The target was late competence development protein ComFB.

Target sequence: MELHNYMEDAVSKNIDRILDRYKNVCKCNKCKLDITAIALNNLPPRYTVTEKGKLFTKVRELEPQYEVDIIREITKAIKIVSTQPHHE

Starting binder sequence: NSLEDKDILIDLFRGFLRRLFLQHFPNDPRLAERLTSEVHRELKRAFRRSEKDAEALYEALYFFVRDFRREPGEANARRILARALRILQ

Predicted complex (target, then binder):
Amino acid sequence: MELHNYMEDAVSKNIDRILDRYKNVCKCNKCKLDITAIALNNLPPRYTVTEKGKLFTKVRELEPQYEVDIIREITKAIKIVSTQPHHE
Amino acid sequence: NSLEDKDILIDLFRGFLRRLFLQHFPNDPRLAERLTSEVHRELKRAFRRSEKDAEALYEALYFFVRDFRREPGEANARRILARALRILQ
Repeated sequence: MELHNYMEDAVSKNIDRILDRYKNVCKCNKCKLDITAIALNNLPPRYTVTEKGKLFTKVRELEPQYEVDIIREITKAIKIVSTQPHHE
Repeated sequence: NSLEDKDILIDLFRGFLRRLFLQHFPNDPRLAERLTSEVHRELKRAFRRSEKDAEALYEALYFFVRDFRREPGEANARRILARALRILQ
């Protein structure tokens, strides 16, 4: 059993799809981690308990308005990182 | 906000709108797709013409989702859309 912030999963599931819409933004792993960190720091955490790496299914179903928040914070983070990339 | 940036932002929500309408109209996927296309098109048109930034788009989406979930229905979706578009004015 371990404690897990579901928002890490939510951001990770969406970041590549969202980044792919931006053609002139660095998509390296360091920039993705920077984007992820900024987005997570601006999202309310959603902690859950998992068994043997399993995720409790009922907790992972967020209210639709949280998806708006996740997209909002990822796109804001992309703009922040794209102005000061720290890759290479 | 360039028009390209505005298009990216509103297009990111098309899949979300589709899932929302399929969830509430699971036995009428044609209706769900028509509402998705209509809401997406009208929000995109309004946002492209707007002098407001991305925060106004997010507010319009929050308003739409909140009020649609209280009373899901085709006629209500169009009524709420008209009110949400005023946020982008």

All structures and binding outcomes here were predicted by computation, and none was checked by experiment.

## Trial 1: position 12

The starting binder, the first reference, was mutated from L to Y at position 12 in helix 1, where leucine lay against target I18 and I71. Predicted affinity decreased sharply. No reliable binding pose emerged, perhaps because tyrosine was too bulky for this hydrophobic patch.

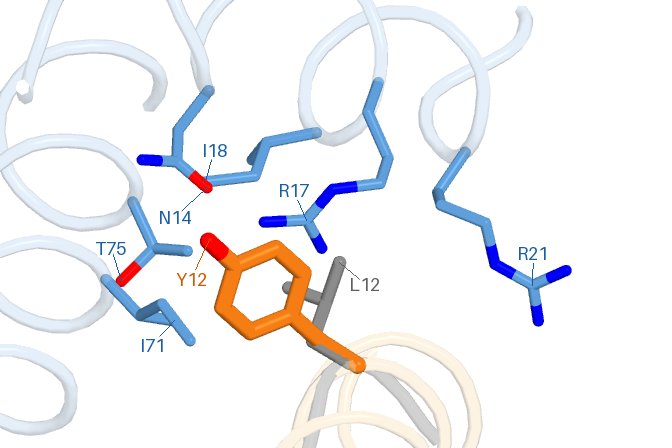
L to Y at position 12, overlaid on the reference pose near target I18 and I71, with the old side chain gray, the new one orange and target residues blue. Dashes in these pictures mark polar contacts in a single prediction; the text counts only contacts that most of the models share.

## Trial 2: positions 58 and 62

Helix 3 received Y to D at position 58 and Y to Q at position 62. Y58 had touched target R72 and hydrogen-bonded to T75, while Y62 had covered target V68 and D69, hydrogen-bonding to the latter. Predicted binding was greatly reduced. The binder could not be placed with confidence, possibly because losing both rings removed too much packing surface.

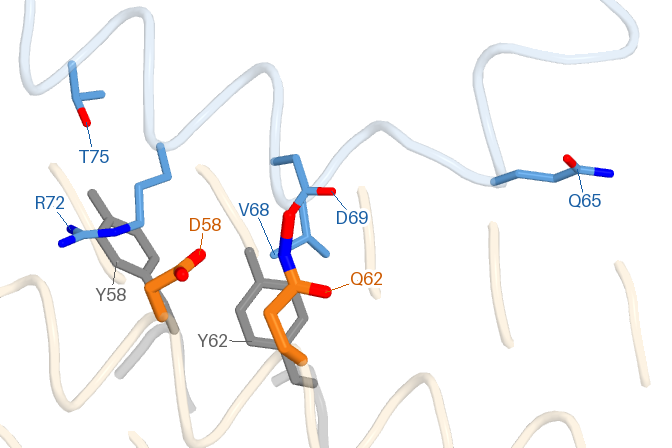
Y to D at position 58 and Y to Q at position 62, with target V68, D69, R72 and T75.

## Trial 3: positions 8 and 61

I to Y at position 8 in helix 1 accompanied L to M at position 61 in helix 3. The isoleucine had contacted target R21 and Y22, and the leucine target V68. The pair came out far behind in the prediction. With no dependable pose, neither mutation could be singled out.

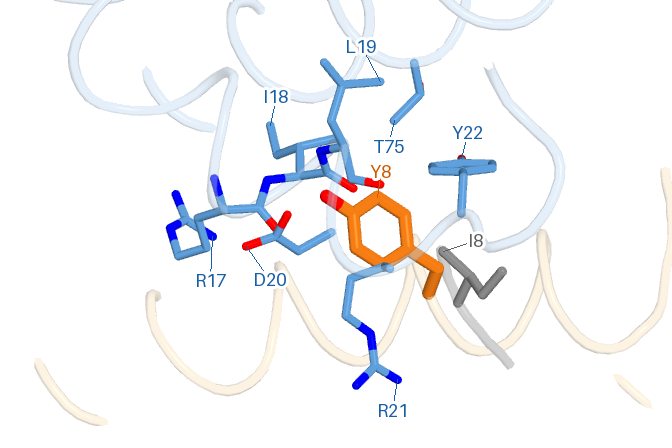
I to Y at position 8, overlaid on the reference pose near target R21 and Y22.

## Trial 4: position 13

F to Y at position 13 added a hydroxyl to a helix 1 ring resting on target V68 and I71. Predicted affinity increased, and this variant became the reference. Y13 kept both contacts and hydrogen-bonded to the V68 backbone, a plausible source of the gain. Binder E55 also paired with target K76, while binder L61 and Y62 lost packing against V68, and Y62 its bond to D69.

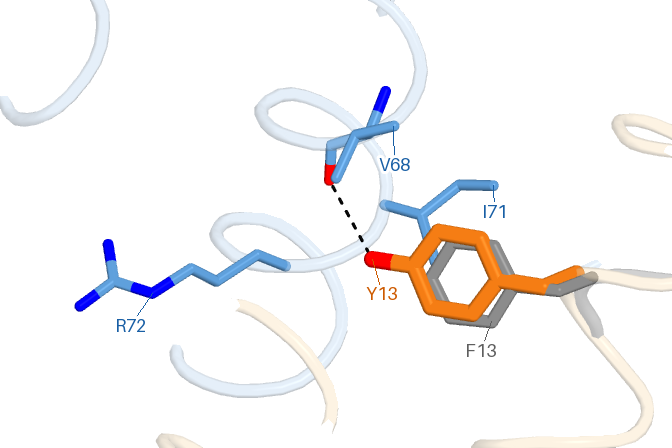
F to Y at position 13, with target V68, I71 and R72.

## Trial 5: positions 9 and 19

Helix 1 was given L to N at position 9 and R to A at position 19. L9 had touched target T75, and R19 had formed a salt bridge with target E67. Together they were predicted to be strongly deleterious. The pose was uncertain, and losing either the nonpolar contact or the charge pair could have been responsible.

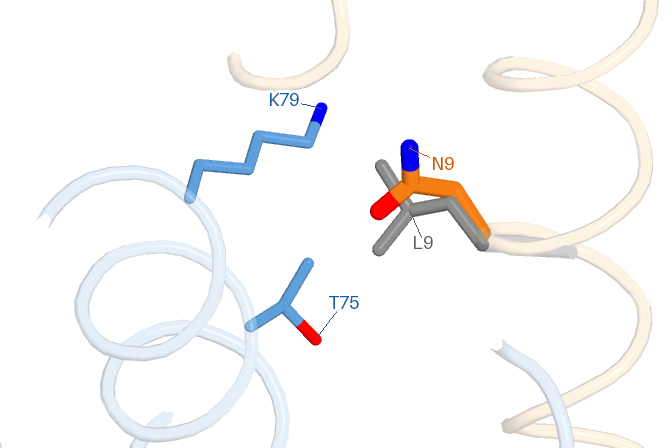
L to N at position 9, with target T75 and K79.

## Trial 6: position 66

R to Y at position 66 altered a helix 3 residue whose backbone hydrogen-bonded to target Q65. Predicted binding was essentially unchanged, so the reference stayed. The bond persisted, probably because it needed no particular side chain. New contacts from binder V65 and R69 to target P64 and E61 brought no evident benefit.

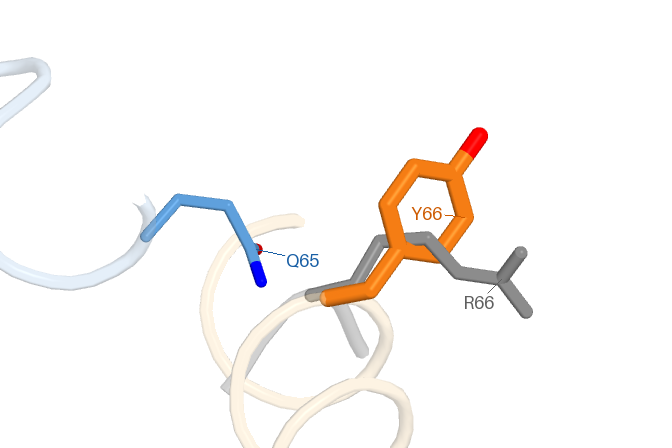
R to Y at position 66, with target Q65.

## Trial 7: position 19

R to V at position 19 replaced the arginine that paired with target E67 and sat near the like-charged target R17. Predicted affinity was much lower. Valine found no lasting contact, and binder E55 lost its salt bridge to target R72. The attraction to E67 had apparently outweighed any repulsion from R17.

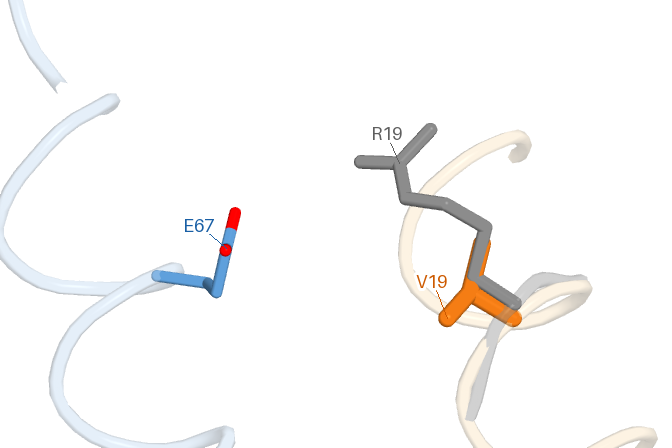
R to V at position 19, with target E67.

## Trial 8: positions 16 and 61

This trial combined F to P at position 16 in helix 1 with L to V at position 61. F16 had lain across target P64, E67 and V68, while L61 only grazed V68. Predicted binding was improved, and both mutations entered the reference.

P16 kept the ring's partners and added target I71, and V61 settled against V68. Binder Q23 and V65 reached target P64, although the hydrogen bond from Y13 and the bridge from E55 to target K76 disappeared. Smaller side chains may have allowed a closer fit, despite proline's tendency to strain helices, but neither mutation was tested alone.

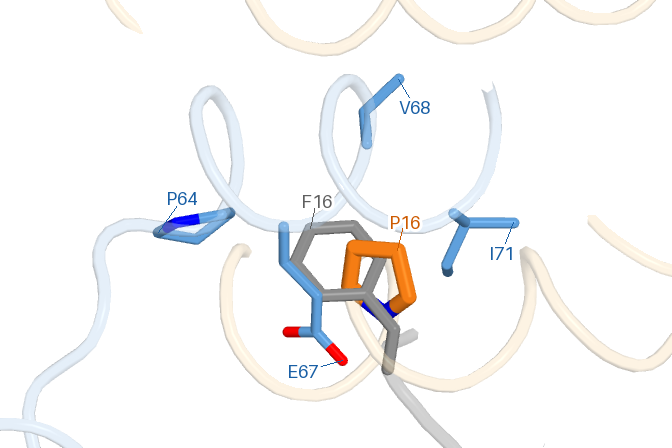
F to P at position 16, with target P64, E67, V68 and I71.

## Trial 9: position 12

L to Y at position 12 was repeated on the updated reference, where leucine still met target I18 and I71. Predicted affinity decreased steeply. This time tyrosine retained both partners, reached target R21 and Y22, and hydrogen-bonded to the I18 backbone. These extra contacts did not explain the loss, though the larger ring may have fitted poorly.

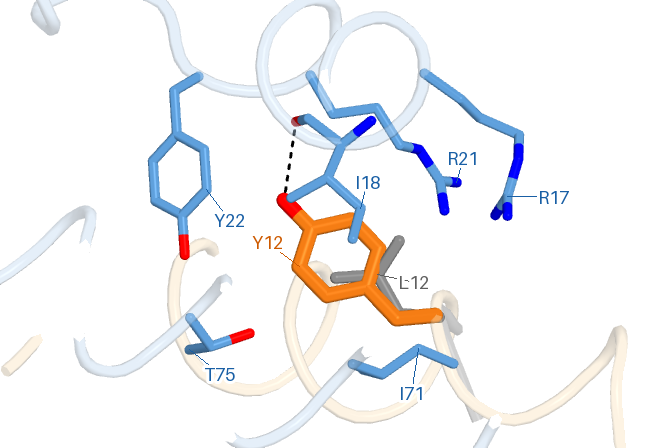
L to Y at position 12, with target I18, R21, Y22 and I71.

## Trial 10: position 8

I to L at position 8 moved the branch point of the side chain lying against target R21 and Y22. The variant came out far behind in the prediction. Leucine touched the same two residues, so the contacts offered no explanation.

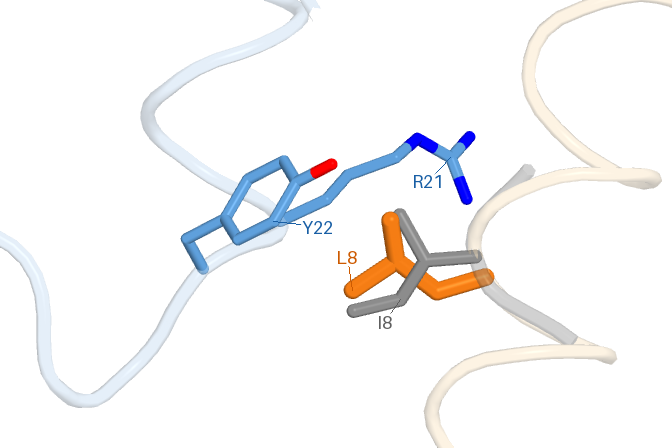
I to L at position 8, with target R21 and Y22.

## Trial 11: positions 8 and 16

I to D at position 8 came with P to N at position 16. I8 had leaned on target R21 and Y22, and P16 on target P64, E67, V68 and I71. Predicted binding was severely reduced. No trustworthy pose was found, plausibly because burying polar groups at these packing sites was costly.

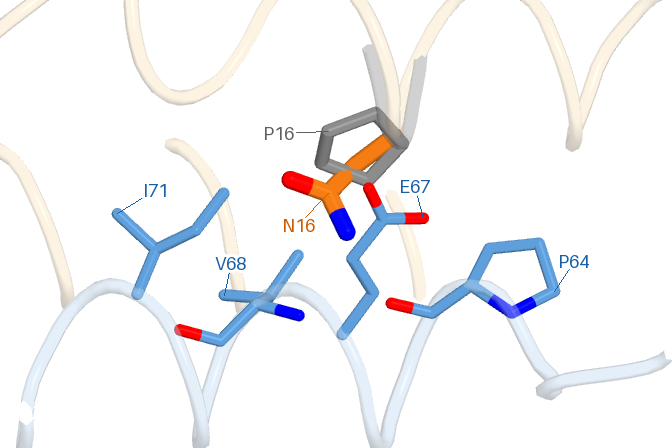
P to N at position 16, overlaid on the reference pose near target P64, E67, V68 and I71.

## Trial 12: position 11

D to E at position 11 lengthened the helix 1 acid that formed a salt bridge with target R21. Predicted affinity was far lower. The complex could not be modelled reliably, but since the charge was conserved, side-chain reach may have mattered.

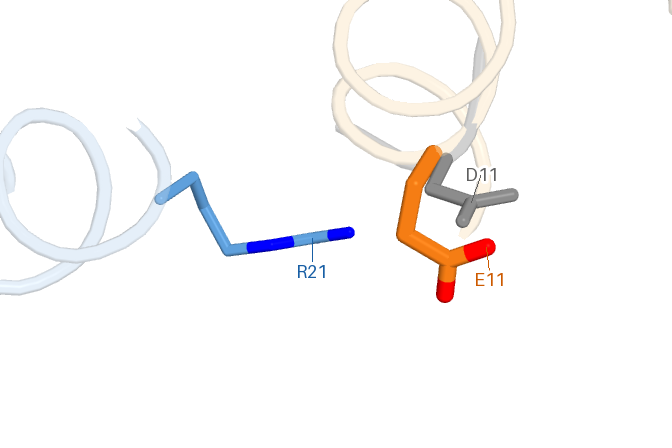
D to E at position 11, overlaid on the reference pose near target R21.

## Trial 13: position 13

Y to I at position 13 exchanged the ring on target V68 and I71 for a shorter, branched side chain. The mutation was predicted to be deleterious. I13 made no persistent contact, and binder Y58 shifted from target V68 and D69 to a hydrogen bond with T75. An aromatic ring seemed necessary to span the gap.

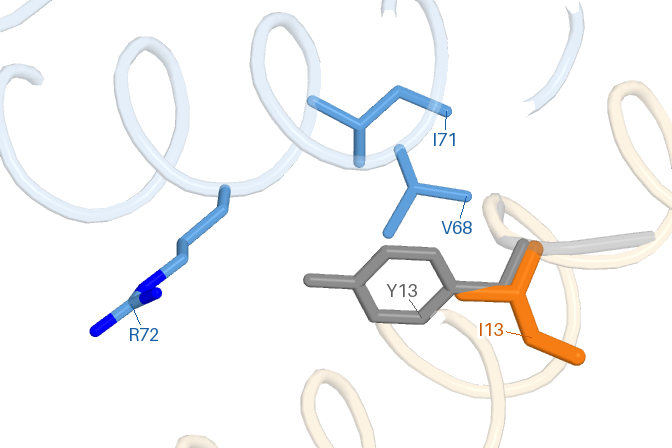
Y to I at position 13, with target V68, I71 and R72.

## Trial 14: position 54

A to D at position 54 put a charge on a helix 3 site that had no stable contact with the target. The variant came out ahead in the prediction and became the reference. D54 formed a salt bridge with target K79, which likely added attraction without disturbing other contacts.

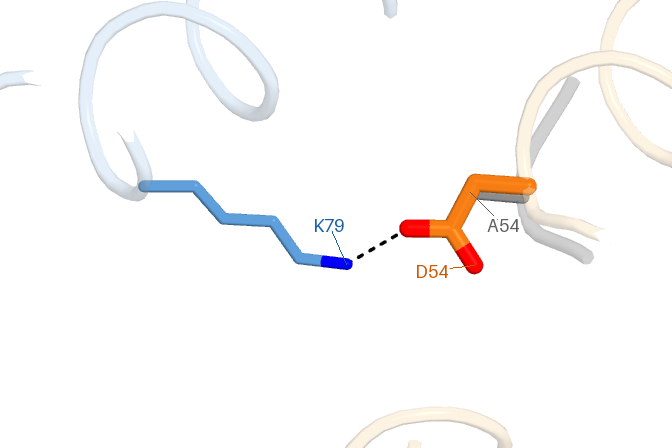
A to D at position 54, with target K79.

## Trial 15: positions 8 and 58

I to L at position 8 was paired with Y to E at position 58. I8 had touched target R21 and Y22, while Y58 had spanned target V68, D69 and R72 and hydrogen-bonded to D69. Predicted affinity decreased greatly. L8 kept its partners, but E58 retained only R72. Binder P16 also lost target P64, and E55 its bridge to R72. Because leucine alone had been very damaging, the glutamate's share remained unclear.

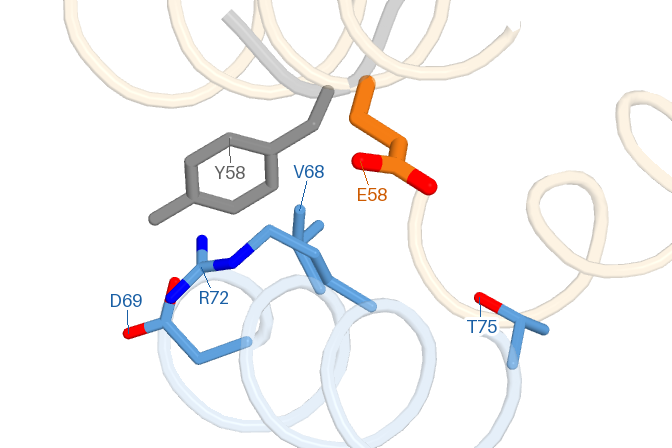
Y to E at position 58, with target V68, D69 and R72.

## Trial 16: position 20

L to S at position 20 shortened a helix 1 side chain resting on target P64. The mutation was predicted to be roughly neutral and was not kept. Serine only brushed P64, while binder Y62 and R66 traded backbone bonds to target Q65 for packing against V68 and Q65, respectively. The leucine contact was perhaps dispensable, or these shifts compensated.

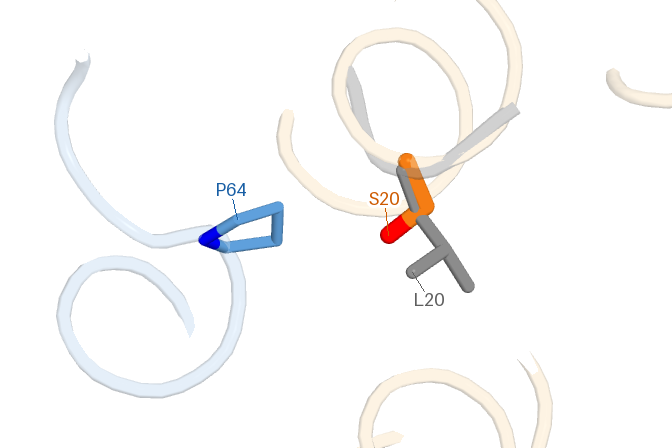
L to S at position 20, with target P64.

## Trial 17: position 9

L to I at position 9 reshaped the side chain touching target T75. Predicted binding was about unchanged, and the reference kept leucine. Isoleucine lightly skimmed target Y22, T75 and K79, suggesting that a similar nonpolar residue sufficed.

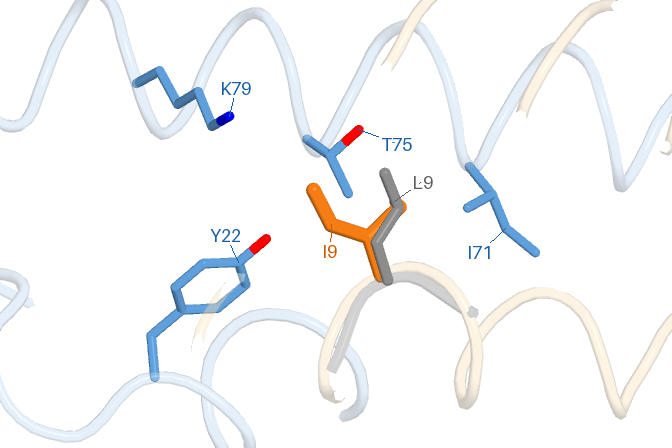
L to I at position 9, with target Y22, T75 and K79.

## The best design and what the predictions favored

The best design was the reference from trial 14, with far higher predicted affinity than the start. It carried F to Y at position 13, F to P at position 16, A to D at position 54 and L to V at position 61.

Final binder sequence: NSLEDKDILIDLYRGPLRRLFLQHFPNDPRLAERLTSEVHRELKRAFRRSEKDDEALYEAVYFFVRDFRREPGEANARRILARALRILQ

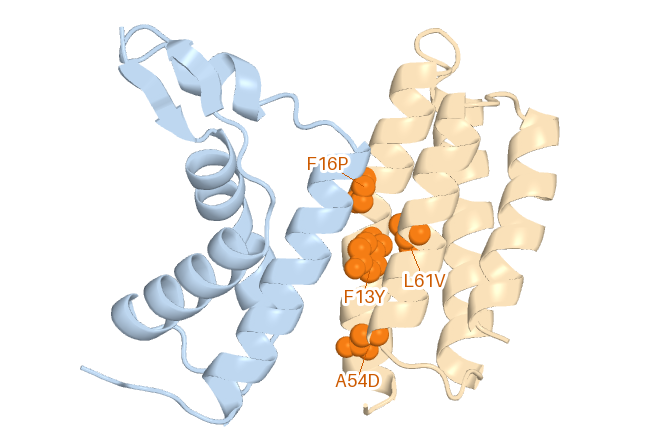
The final complex, with the target pale blue, the binder pale orange and side chains differing from the start as orange spheres.

The predictions favored a closely fitted core from binder helices 1 and 3. It had isoleucine at 8 against target R21 and Y22, leucine at 12 against I18 and I71, and an aromatic residue at 13, preferably tyrosine, against V68 and I71. Compact P16 and V61 were favored as a pair. Around this core, binder D11, R19, D54 and E55 complemented the charges of target R21, E67, K79 and R72, respectively.

Binder positions 9, 20 and 66 each tolerated the one substitution tried alone. Keeping Y58 looked prudent, though it was only replaced alongside other mutations. The predictions argued against tyrosine at 12, losing the ring at 13 or the arginine at 19, and even the conservative choices of leucine at 8 and glutamate at 11.